# Fitting a helical minibinder to a partly apolar, partly polar surface

An exposed stretch of β-strands poses a chemical problem: apolar side chains lie beside polar groups, and a binder that covers the former must replace the water it strips from the latter. Our example was such a site, with its adjoining loops and helix, on a thiamine-binding protein domain-containing protein from Emiliania huxleyi.

The target sequence: MSLIADIQVVPSPTGTEADCFKHVNAAIAVITASGLKHSVGALGTTVEGRADAVWRVAREAFDACLKSGAEKELMYLKLYRGDHTQPASVPKRREAPPDERPPRGRPPKGKACVPSLGRAGWVAAD

The starting 90-residue minibinder: GKEEEFKEYKKSVLKQAYNQIADAIMIMNGVIDPKILKIVKELKSAENFDDLLDLIKEQIKKYKEYKEVLEMMYNMFAIAKYNLENYEKQ

Modelled complex:
Amino acid sequence: MSLIADIQVVPSPTGTEADCFKHVNAAIAVITASGLKHSVGALGTTVEGRADAVWRVAREAFDACLKSGAEKELMYLKLYRGDHTQPASVPKRREAPPDERPPRGRPPKGKACVPSLGRAGWVAAD
Amino acid sequence: GKEEEFKEYKKSVLKQAYNQIADAIMIMNGVIDPKILKIVKELKSAENFDDLLDLIKEQIKKYKEYKEVLEMMYNMFAIAKYNLENYEKQ
């Protein structure tokens, strides 16, 4: 019987000035490296697998944000166990191989990180 | 077409994020008081993530006693926007 978890981490700060979402991406990297079936969504990442592995990945994802440099962290964890469970799909998400995707921590074109809000915010460049 | 479906997905993500505000406040503050309910009501007036993030920055200045929870809410929505923008580029 598989366990499904929805793991949403909210570190503060979310990253550094040079890599605005470094700490969030550290948690996502733990989940992707686990080898568990998963789907990265806008508000969290679903994972599915053996219960011991799912619980371990959730704890390791939380810890990864702090080890990466977050000072504080909020995590939502939702769990479901039942017969033949499947994680919900994220619409229109198409996964590229991780080494072919742009780094997720770079600021969008024409915007800069806002350091005072945990380095997560963006403002339009003048 | 596909752009309309993605617009609806973004709206549903925003709605889900709003539903999480009360949970975050309860965990971080321990209780919900009337001032927090007013803050939540003001946040719900935003129609997109950019307006929401700007509004939270203003609320942090106005409601300094709730700075920590408001910064977490800012980070929650900033992460959501970042993830949605990554989907949009695909």
């Amino acid at each position: 019987m598989s366990l499904i978890a929805d793991i949403q981490v909210v570190p503060s700060p979310t990253g550094t000035e040079a890599d605005c979402f470094k700490h969030v991406n550290a948690a996502i990297a733990v989940i992707t490296a686990s080898g568990l079936k998963h789907s990265v969504g806008a508000l969290g990442t679903t994972v599915e697998g053996r219960a011991d592995a799912v619980w371990r990945v959730a704890r390791e994802a939380f810890d990864a944000c702090l080890k990466s440099g977050a000072e504080k962290e909020l995590m939502y964890l939702k769990l479901y166990r039942g017969d033949h469970t499947q994680p919900a799909s994220v619409p229109k998400r198409r996964e590229a191989p991780p080494d072919e995707r742009p780094p997720r921590g770079r600021p969008p074109k024409g915007k800069a990180c806002v350091p005072s809000l945990g380095r997560a915010g963006w403002v339009a460049a003048d | 077409g596909k752009e309309e479906e993605f617009k609806e997905y973004k709206k549903s993500v925003l709605k889900q994020a709003y539903n999480q505000i009360a949970d975050a406040i309860m965990i971080m503050n321990g209780v919900i008081d009337p001032k927090i309910l007013k803050i939540v009501k003001e946040l719900k007036s935003a129609e997109n993530f950019d307006d929401l993030l700007d509004l939270i920055k203003e609320q942090i200045k106005k409601y300094k006693e709730y700075k920590e929870v408001l910064e977490m809410m800012y980070n929650m929505f900033a992460i959501a926007k970042y993830n949605l923008e990554n989907y949009e580029k695909q």

All structures and outcomes here were computed, and no affinity measurement supports them.

The binder engaged mainly through helices 1 and 4. Each variant was built on, and compared with, the best design up to that point, which I call the baseline. Substitutions always refer to the binder.

## Val13Leu/Tyr82Gln

Val13Leu/Tyr82Gln appeared to impair predicted binding. In helix 1, Leu13 kept valine's contact with target Leu43 but lost Ala42. In helix 4, Tyr82 had rested against target Phe21 and Arg104 and hydrogen-bonded to Asn25; glutamine merely grazed target Trp122, and the binder moved. Losing that combined apolar and polar anchor was a plausible cause.

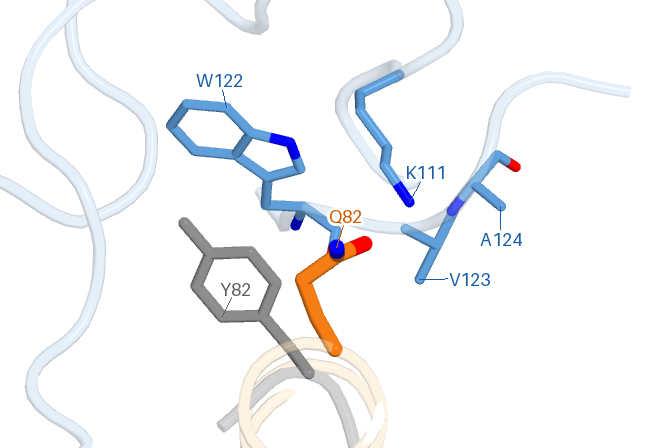
Tyr82Gln near target Lys111, Trp122 and Val123, with the old binder overlaid on the new pose, the old side chain gray, the new one orange and target residues blue. Only one of the repeated predictions is pictured each time, with dashes for its possible hydrogen bonds; the text counts only contacts that most of the models share.

## Ala24Gly/Tyr74Ile

Against the target, the Ala24Gly/Tyr74Ile form was predicted to perform on a par with the baseline. Gly24, in helix 1, preserved the backbone hydrogen bond with target Tyr76, and Ile74, in helix 4, took over tyrosine's contact with target Leu117. Apparently neither interaction required the original side chain. The baseline stayed.

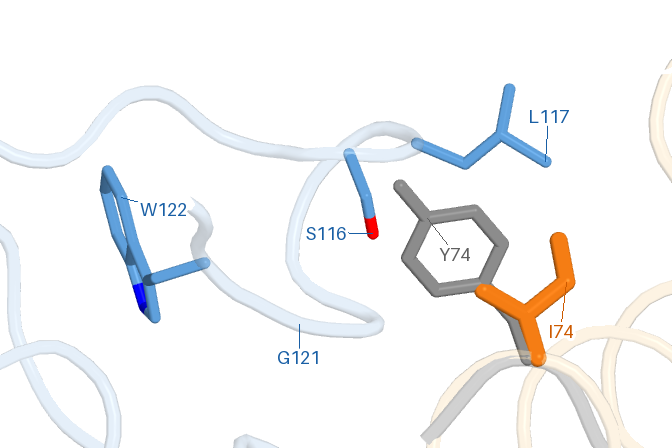
Tyr74Ile beside target Ser116, Leu117 and Trp122.

## Ala24Asn/Gln90Lys

I'd call Ala24Asn/Gln90Lys a predicted loser. Asn24 lay against target Tyr76 without the former backbone hydrogen bond. At the binder's C-terminus, lysine lost glutamine's bond to the backbone of target Arg94, perhaps repelled by that basic stretch. The binder repositioned, and its Val13 left target Ala42 and Leu43.

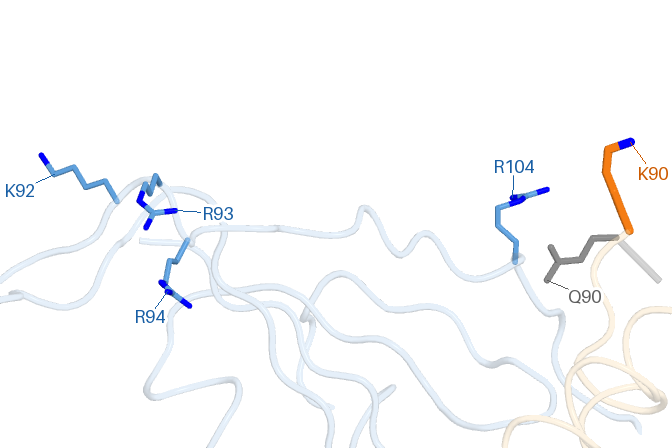
Gln90Lys with target Lys92, Arg93, Arg94 and Arg104.

## Glu68Arg/Ala78Gln

With Glu68Arg/Ala78Gln introduced, the computed verdict was impairment. Reversing the charge at 68, in helix 4, removed the salt bridge to target Lys72. Further along, Gln78 reached target Phe21 more fully than alanine had and hydrogen-bonded to the Ala120 backbone. Those gains, in an altered pose, seemingly failed to repay the lost ion pair.

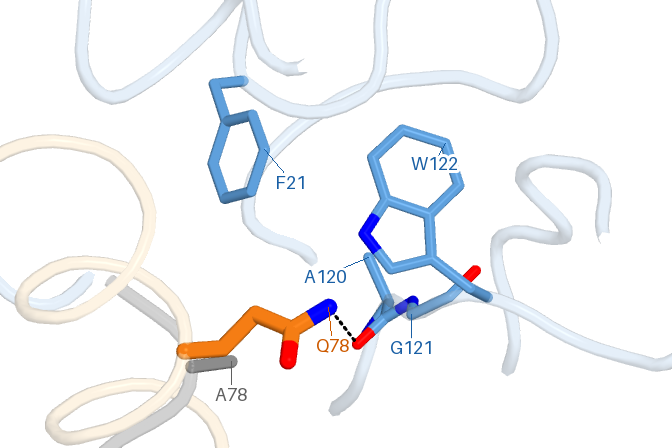
Ala78Gln among target Phe21, Ala120 and Trp122.

## Tyr9Leu/Tyr74His

Applied to the baseline, Tyr9Leu/Tyr74His strongly disfavored modelled binding, and the binder could not be placed reliably. Tyr9, in helix 1, had only brushed target Ala42, while Tyr74 had met target Leu117. Since isoleucine had been tolerated at 74, histidine may have been too polar, but these modest contacts hardly explained so large a drop.

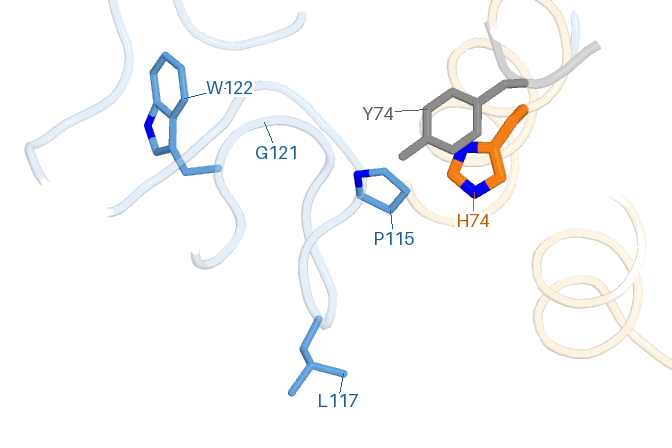
Tyr74His with target Pro115, Leu117 and Trp122.

## Gln20Tyr/Asn86Gln

Gln20Tyr/Asn86Gln appeared to weaken predicted binding. Gln20, in helix 1, had hydrogen-bonded to target Gln8. Tyrosine spread over target Gln8, Leu43 and Tyr76 and kept the backbone bond with Tyr76, but lost the bond to Gln8. Gln86, in helix 4, reached target Pro103, while binder Ile79 slipped off target Val10. Broader coverage seemed a poor exchange for a matched polar partner.

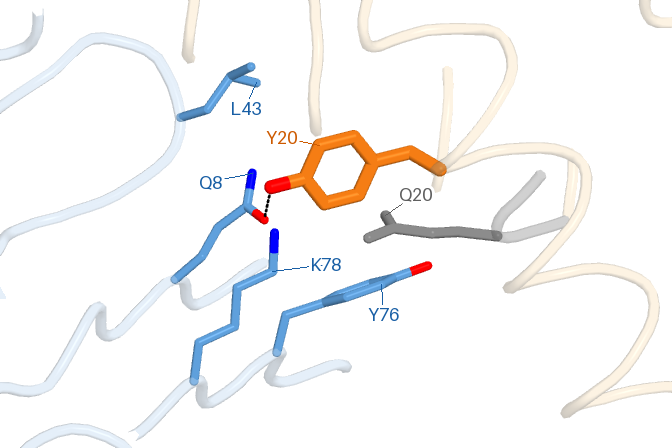
Gln20Tyr with target Gln8, Leu43, Tyr76 and Lys78.

## Met76Val/Glu85Asp

The Met76Val/Glu85Asp form, altered twice in helix 4, performed about as well as the baseline in the prediction. The shorter Val76 held target Val10 but lost Tyr76. As the binder resettled, its Met73 reached both, possibly compensating. Asp85 gave up only a faint touch on target Pro108. Neither substitution was kept.

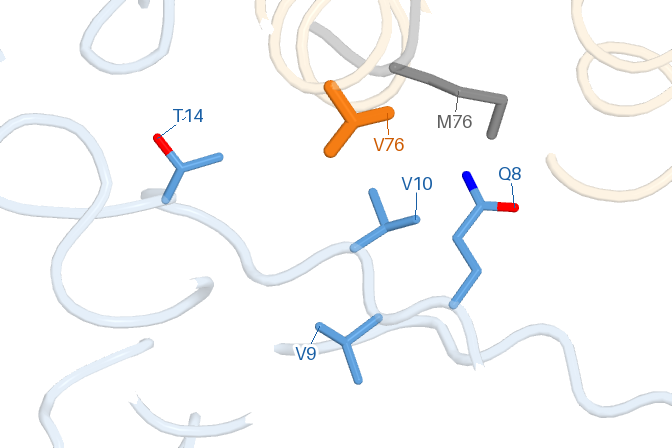
Met76Val near target Gln8, Val10 and Thr14, with the old binder overlaid on the new pose.

## Lys57Trp/Tyr82Glu

I'd count Lys57Trp/Tyr82Glu a loser for predicted binding. In helix 3, tryptophan exchanged lysine's contact with target Leu117 for glancing ones nearby. Glu82 abandoned target Phe21 and Asn25 and only skimmed the target's Arg104 to Arg106 stretch. The binder moved, and opposite charge apparently offered little without that anchor.

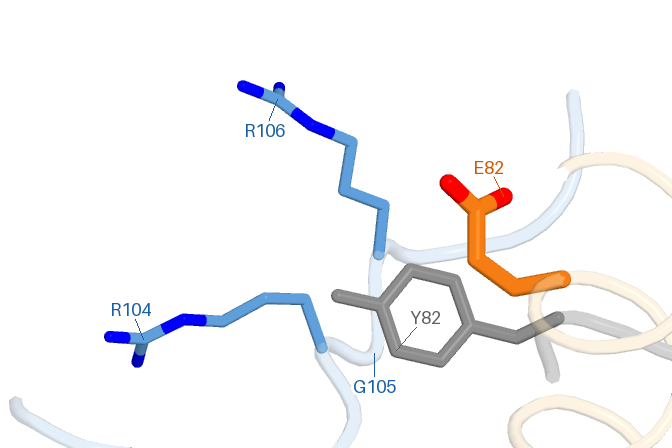
Tyr82Glu near target Arg104, Gly105 and Arg106, with the old binder overlaid on the new pose.

## Ala24Ser/Asn83Asp

For Ala24Ser/Asn83Asp, the computed verdict was severe impairment, with no trustworthy arrangement of the complex. Asn83, in helix 4, had hydrogen-bonded to the backbone of target Gly41 and Ala42. Aspartate lacks the amide's donor group and is costly to bury, which could explain this, although a polar serine beside target Tyr76 may have contributed.

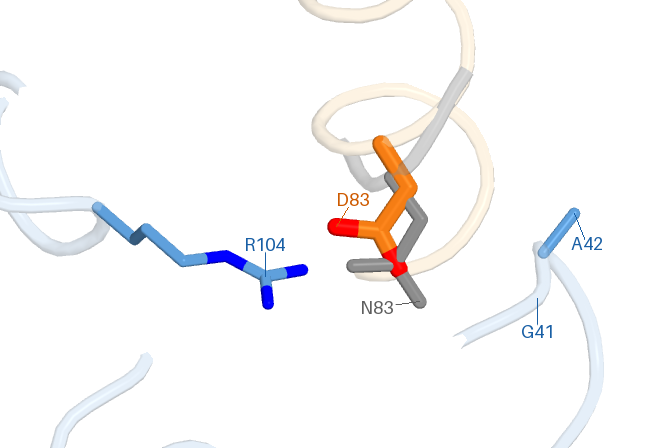
Asn83Asp with target Gly41, Ala42 and Arg104, the variant overlaid on the earlier design's pose.

## Ala17Leu/Ala24Ile

Applied to the baseline, Ala17Leu/Ala24Ile favored predicted binding. Both enlarged apolar side chains on helix 1. Leu17 met target Leu43, as alanine had, while Ile24 lost the backbone hydrogen bond and lightly touched target Leu74 and Tyr76. The binder adjusted, its Tyr9 now hydrogen-bonding to the target's Ala42 backbone. Better filling of apolar space was a reasonable inference, though neither substitution was isolated. This became the baseline.

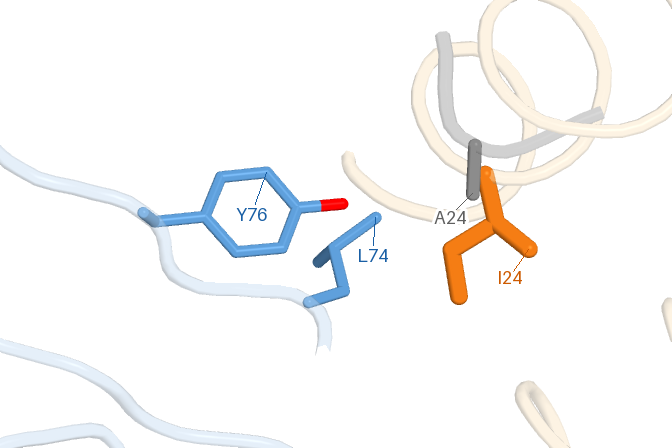
Ala24Ile beside target Leu74 and Tyr76.

## Ile60Glu/Ala80Glu

Ile60Glu/Ala80Glu appeared to damage predicted binding badly, leaving the binder's position unresolved. Ile60, in helix 3, had just reached target Leu117, and Ala80, in helix 4, target Ala42. Even lightly contacting positions may have had too little room or water for a carboxylate, and the binder's own fold might have suffered.

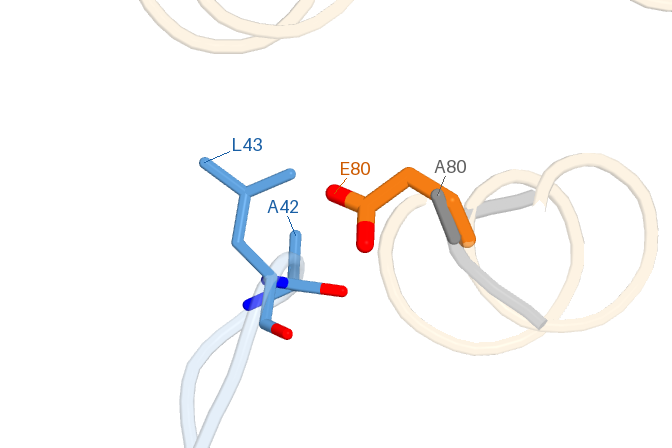
Ala80Glu near target Ala42 and Leu43, the variant overlaid on the earlier design's pose.

## Gln16Met/Ile79Pro

The Gln16Met/Ile79Pro form was modelled as far worse than the baseline and yielded no dependable complex. Gln16, in helix 1, had leaned on target Leu43, and Ile79 had nestled among target Val10, Thr14, Phe21 and Val24. I suspected proline, which would both shrink that central contact and interrupt the hydrogen bonding of helix 4.

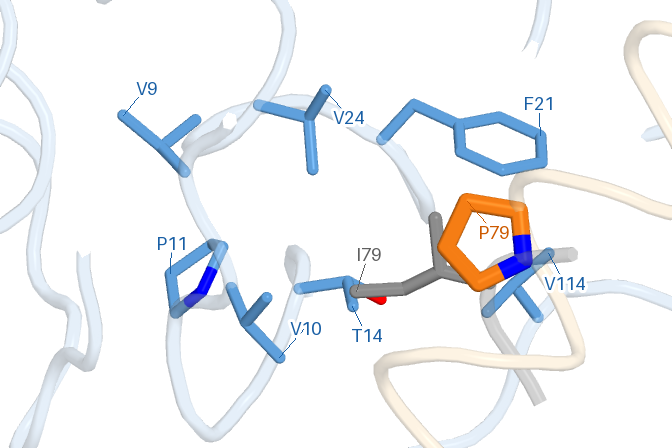
Ile79Pro among target Val10, Thr14, Phe21 and Val24.

## Gln20Ser/Gln90Glu

I'd call Gln20Ser/Gln90Glu a heavy loser in the prediction. The binder shifted, and Ser20 retained its interactions with target Tyr76 but lost the hydrogen bond to Gln8, presumably being too short. Glu90 found no lasting partner, but glutamine there had only grazed target Arg101, making position 20 the likelier cause.

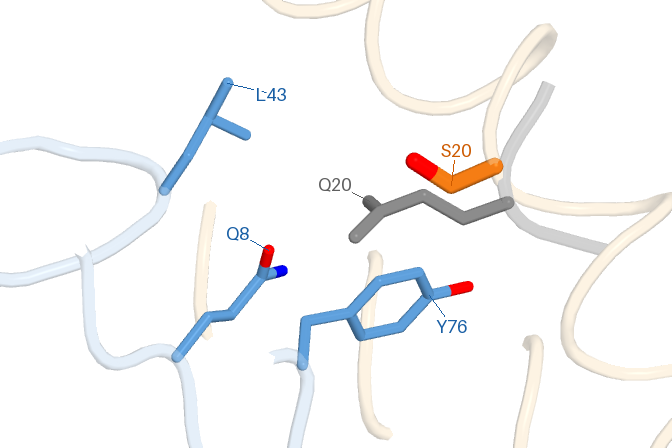
Gln20Ser with target Gln8, Leu43 and Tyr76.

## Leu17Val/Ile24Leu

When Leu17Val/Ile24Leu was introduced, the predicted verdict was impairment. Val17 still met target Leu43, and Leu24 sat more firmly on target Leu74 than isoleucine had, in a changed pose. The contacts did not explain the decline; size and branching may have mattered beyond apolar character alone.

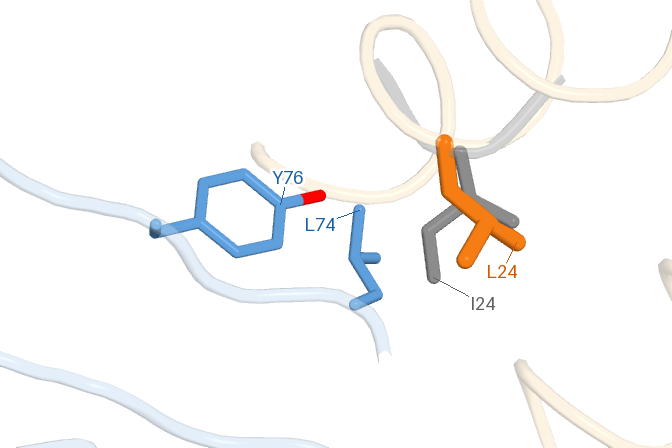
Ile24Leu beside target Leu74 and Tyr76, with the old binder overlaid on the new pose.

## Gln20Tyr/Gln90Trp

On this baseline, Gln20Tyr/Gln90Trp strongly disfavored computed binding. Tyr20 again covered target Gln8, Leu43 and Tyr76, now hydrogen-bonding to Lys78 at the expense of the bonds with Gln8 and Tyr76. Trp90 settled against target Arg94, and the binder moved. The new polar partner did not seem to replace the old ones.

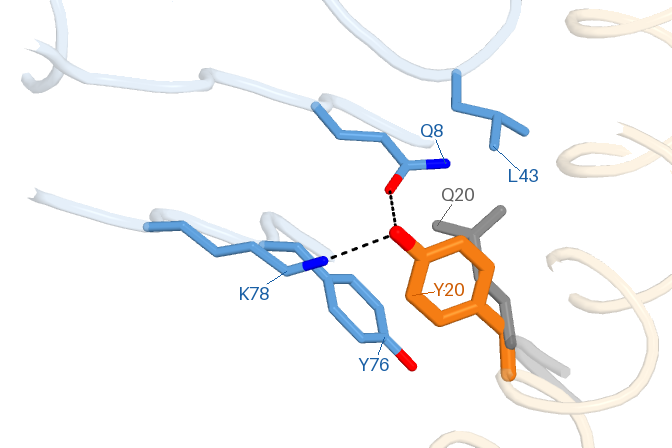
Gln20Tyr among target Gln8, Leu43, Tyr76 and Lys78.

## Gln20Phe/Ala80Glu

Gln20Phe/Ala80Glu appeared to impair predicted binding severely, and no credible placement emerged. Phenylalanine could offer target Gln8 no side-chain hydrogen bond, and glutamate again put charge beside target Ala42. Both positions had figured in earlier declines, so I could not apportion the blame.

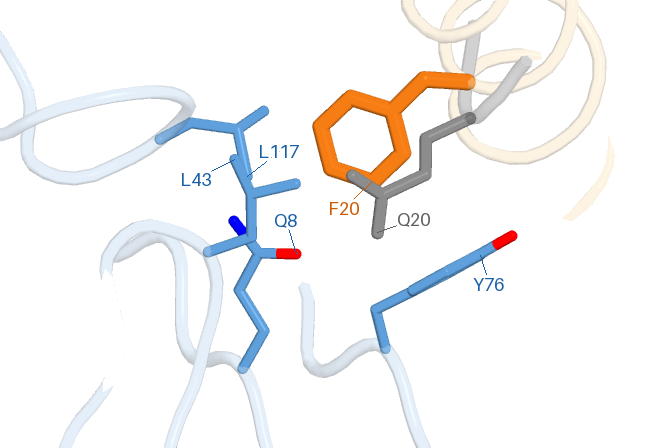
Gln20Phe with target Gln8, Leu43 and Tyr76.

## Tyr82Arg/Tyr87Gln

Against the target, the Tyr82Arg/Tyr87Gln form was predicted to outperform the baseline. Arg82 preserved tyrosine's contact with target Phe21 and hydrogen bond to Asn25, while releasing Gly105 and Arg106. Its long aliphatic stem and donor tip plausibly supplied what glutamine and glutamate had not. Late in helix 4, Gln87 brushed target Val40, Gly41 and Ala42, where Tyr87 had lacked a stable partner. The binder shifted, its Tyr9 leaving target Ala42. Either substitution could have driven the gain, and both entered the baseline.

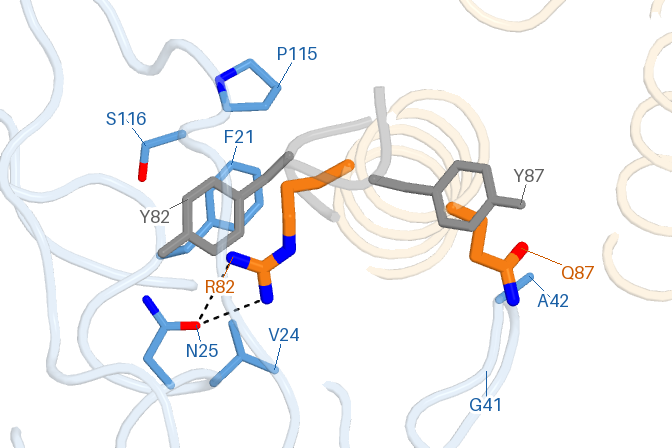
Tyr82Arg/Tyr87Gln with target Phe21, Asn25, Val40, Gly41 and Ala42.

## Asp23Ser/Gln87Leu

I'd call Asp23Ser/Gln87Leu neutral for predicted binding. Ser23, in helix 1, lay against target Tyr76 as aspartate had, suggesting that the charge was dispensable. Leu87 made fuller contact with target Gly41 and Ala42 as the binder resettled, without net benefit. The baseline was retained.

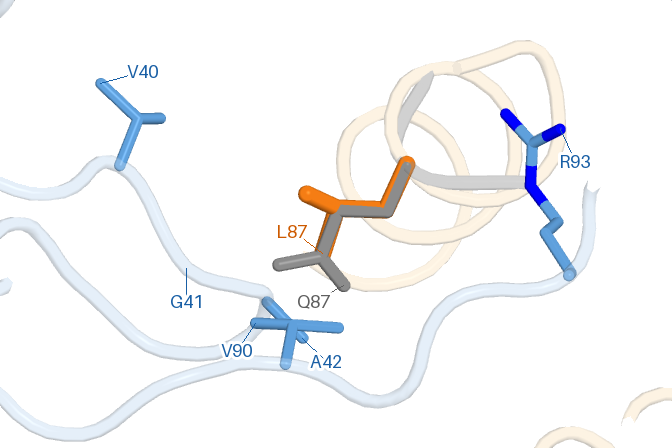
Gln87Leu near target Val40, Gly41 and Ala42, with the old binder overlaid on the new pose.

## Asn86Phe/Gln87Leu

With Asn86Phe/Gln87Leu, the computed verdict was essentially no change. Phe86, like asparagine, made no persistent target contact, and Leu87 again covered target Gly41 and Ala42 in an adjusted pose. Extra apolar surface at this end of helix 4 seemed to earn little, so the baseline stood.

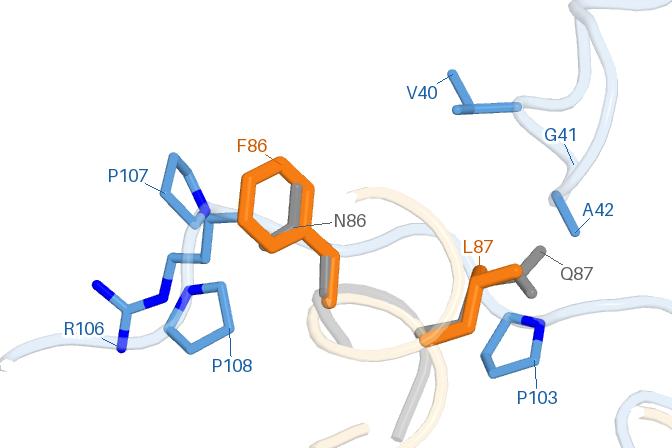
Asn86Phe/Gln87Leu near target Gly41, Ala42, Pro103 and Arg106, with the old binder overlaid on the new pose.

## The resulting design and the target's preferences

The best design carried Ala17Leu/Ala24Ile/Tyr82Arg/Tyr87Gln. Its predicted binding was far better than that of the starting design, and its interface was modelled with confidence.

The final sequence: GKEEEFKEYKKSVLKQLYNQIADIIMIMNGVIDPKILKIVKELKSAENFDDLLDLIKEQIKKYKEYKEVLEMMYNMFAIAKRNLENQEKQ

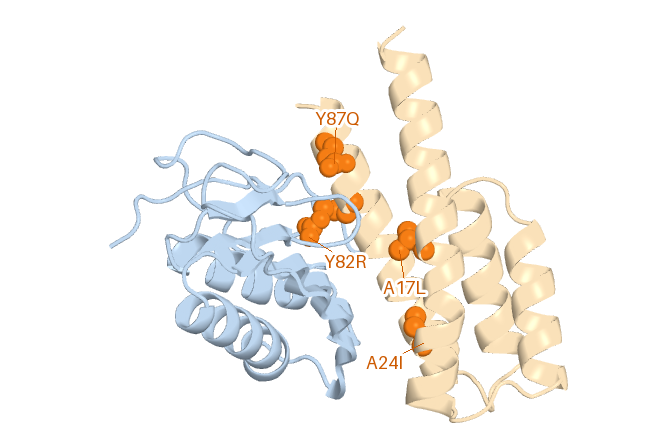
The whole final complex, with the target pale blue, the binder pale orange and side chains that differ from the start as orange spheres.

Because substitutions came in pairs, preferences at single positions remained inferences. The predictions favored an apolar center on helix 4, with binder Met72, Met76 and Ile79 covering target Val10, and Ile79 also reaching target Phe21 and Val24. On helix 1, they favored binder Leu17 against target Leu43 together with Ile24 against target Leu74.

Around that center, they favored precisely placed polar groups: binder Gln20 for target Gln8, Glu68 for target Lys72, and Asn83 for the target's Ala42 backbone. Binder Asn75 also retained its hydrogen bond to the target's Pro11 backbone, though it was never varied. Position 82 suited a side chain able to lie against target Phe21 while bonding to Asn25, as arginine and tyrosine did. Positions 23, 86 and 87 looked more forgiving.

The predictions disfavored variants that replaced Gln20, reversed the charge at 68, put proline at 79, placed asparagine or serine at 24, or introduced carboxylates at 60, 80, 82 or 83. Overall, they favored well-fitted apolar side chains that left the surrounding polar partnerships intact.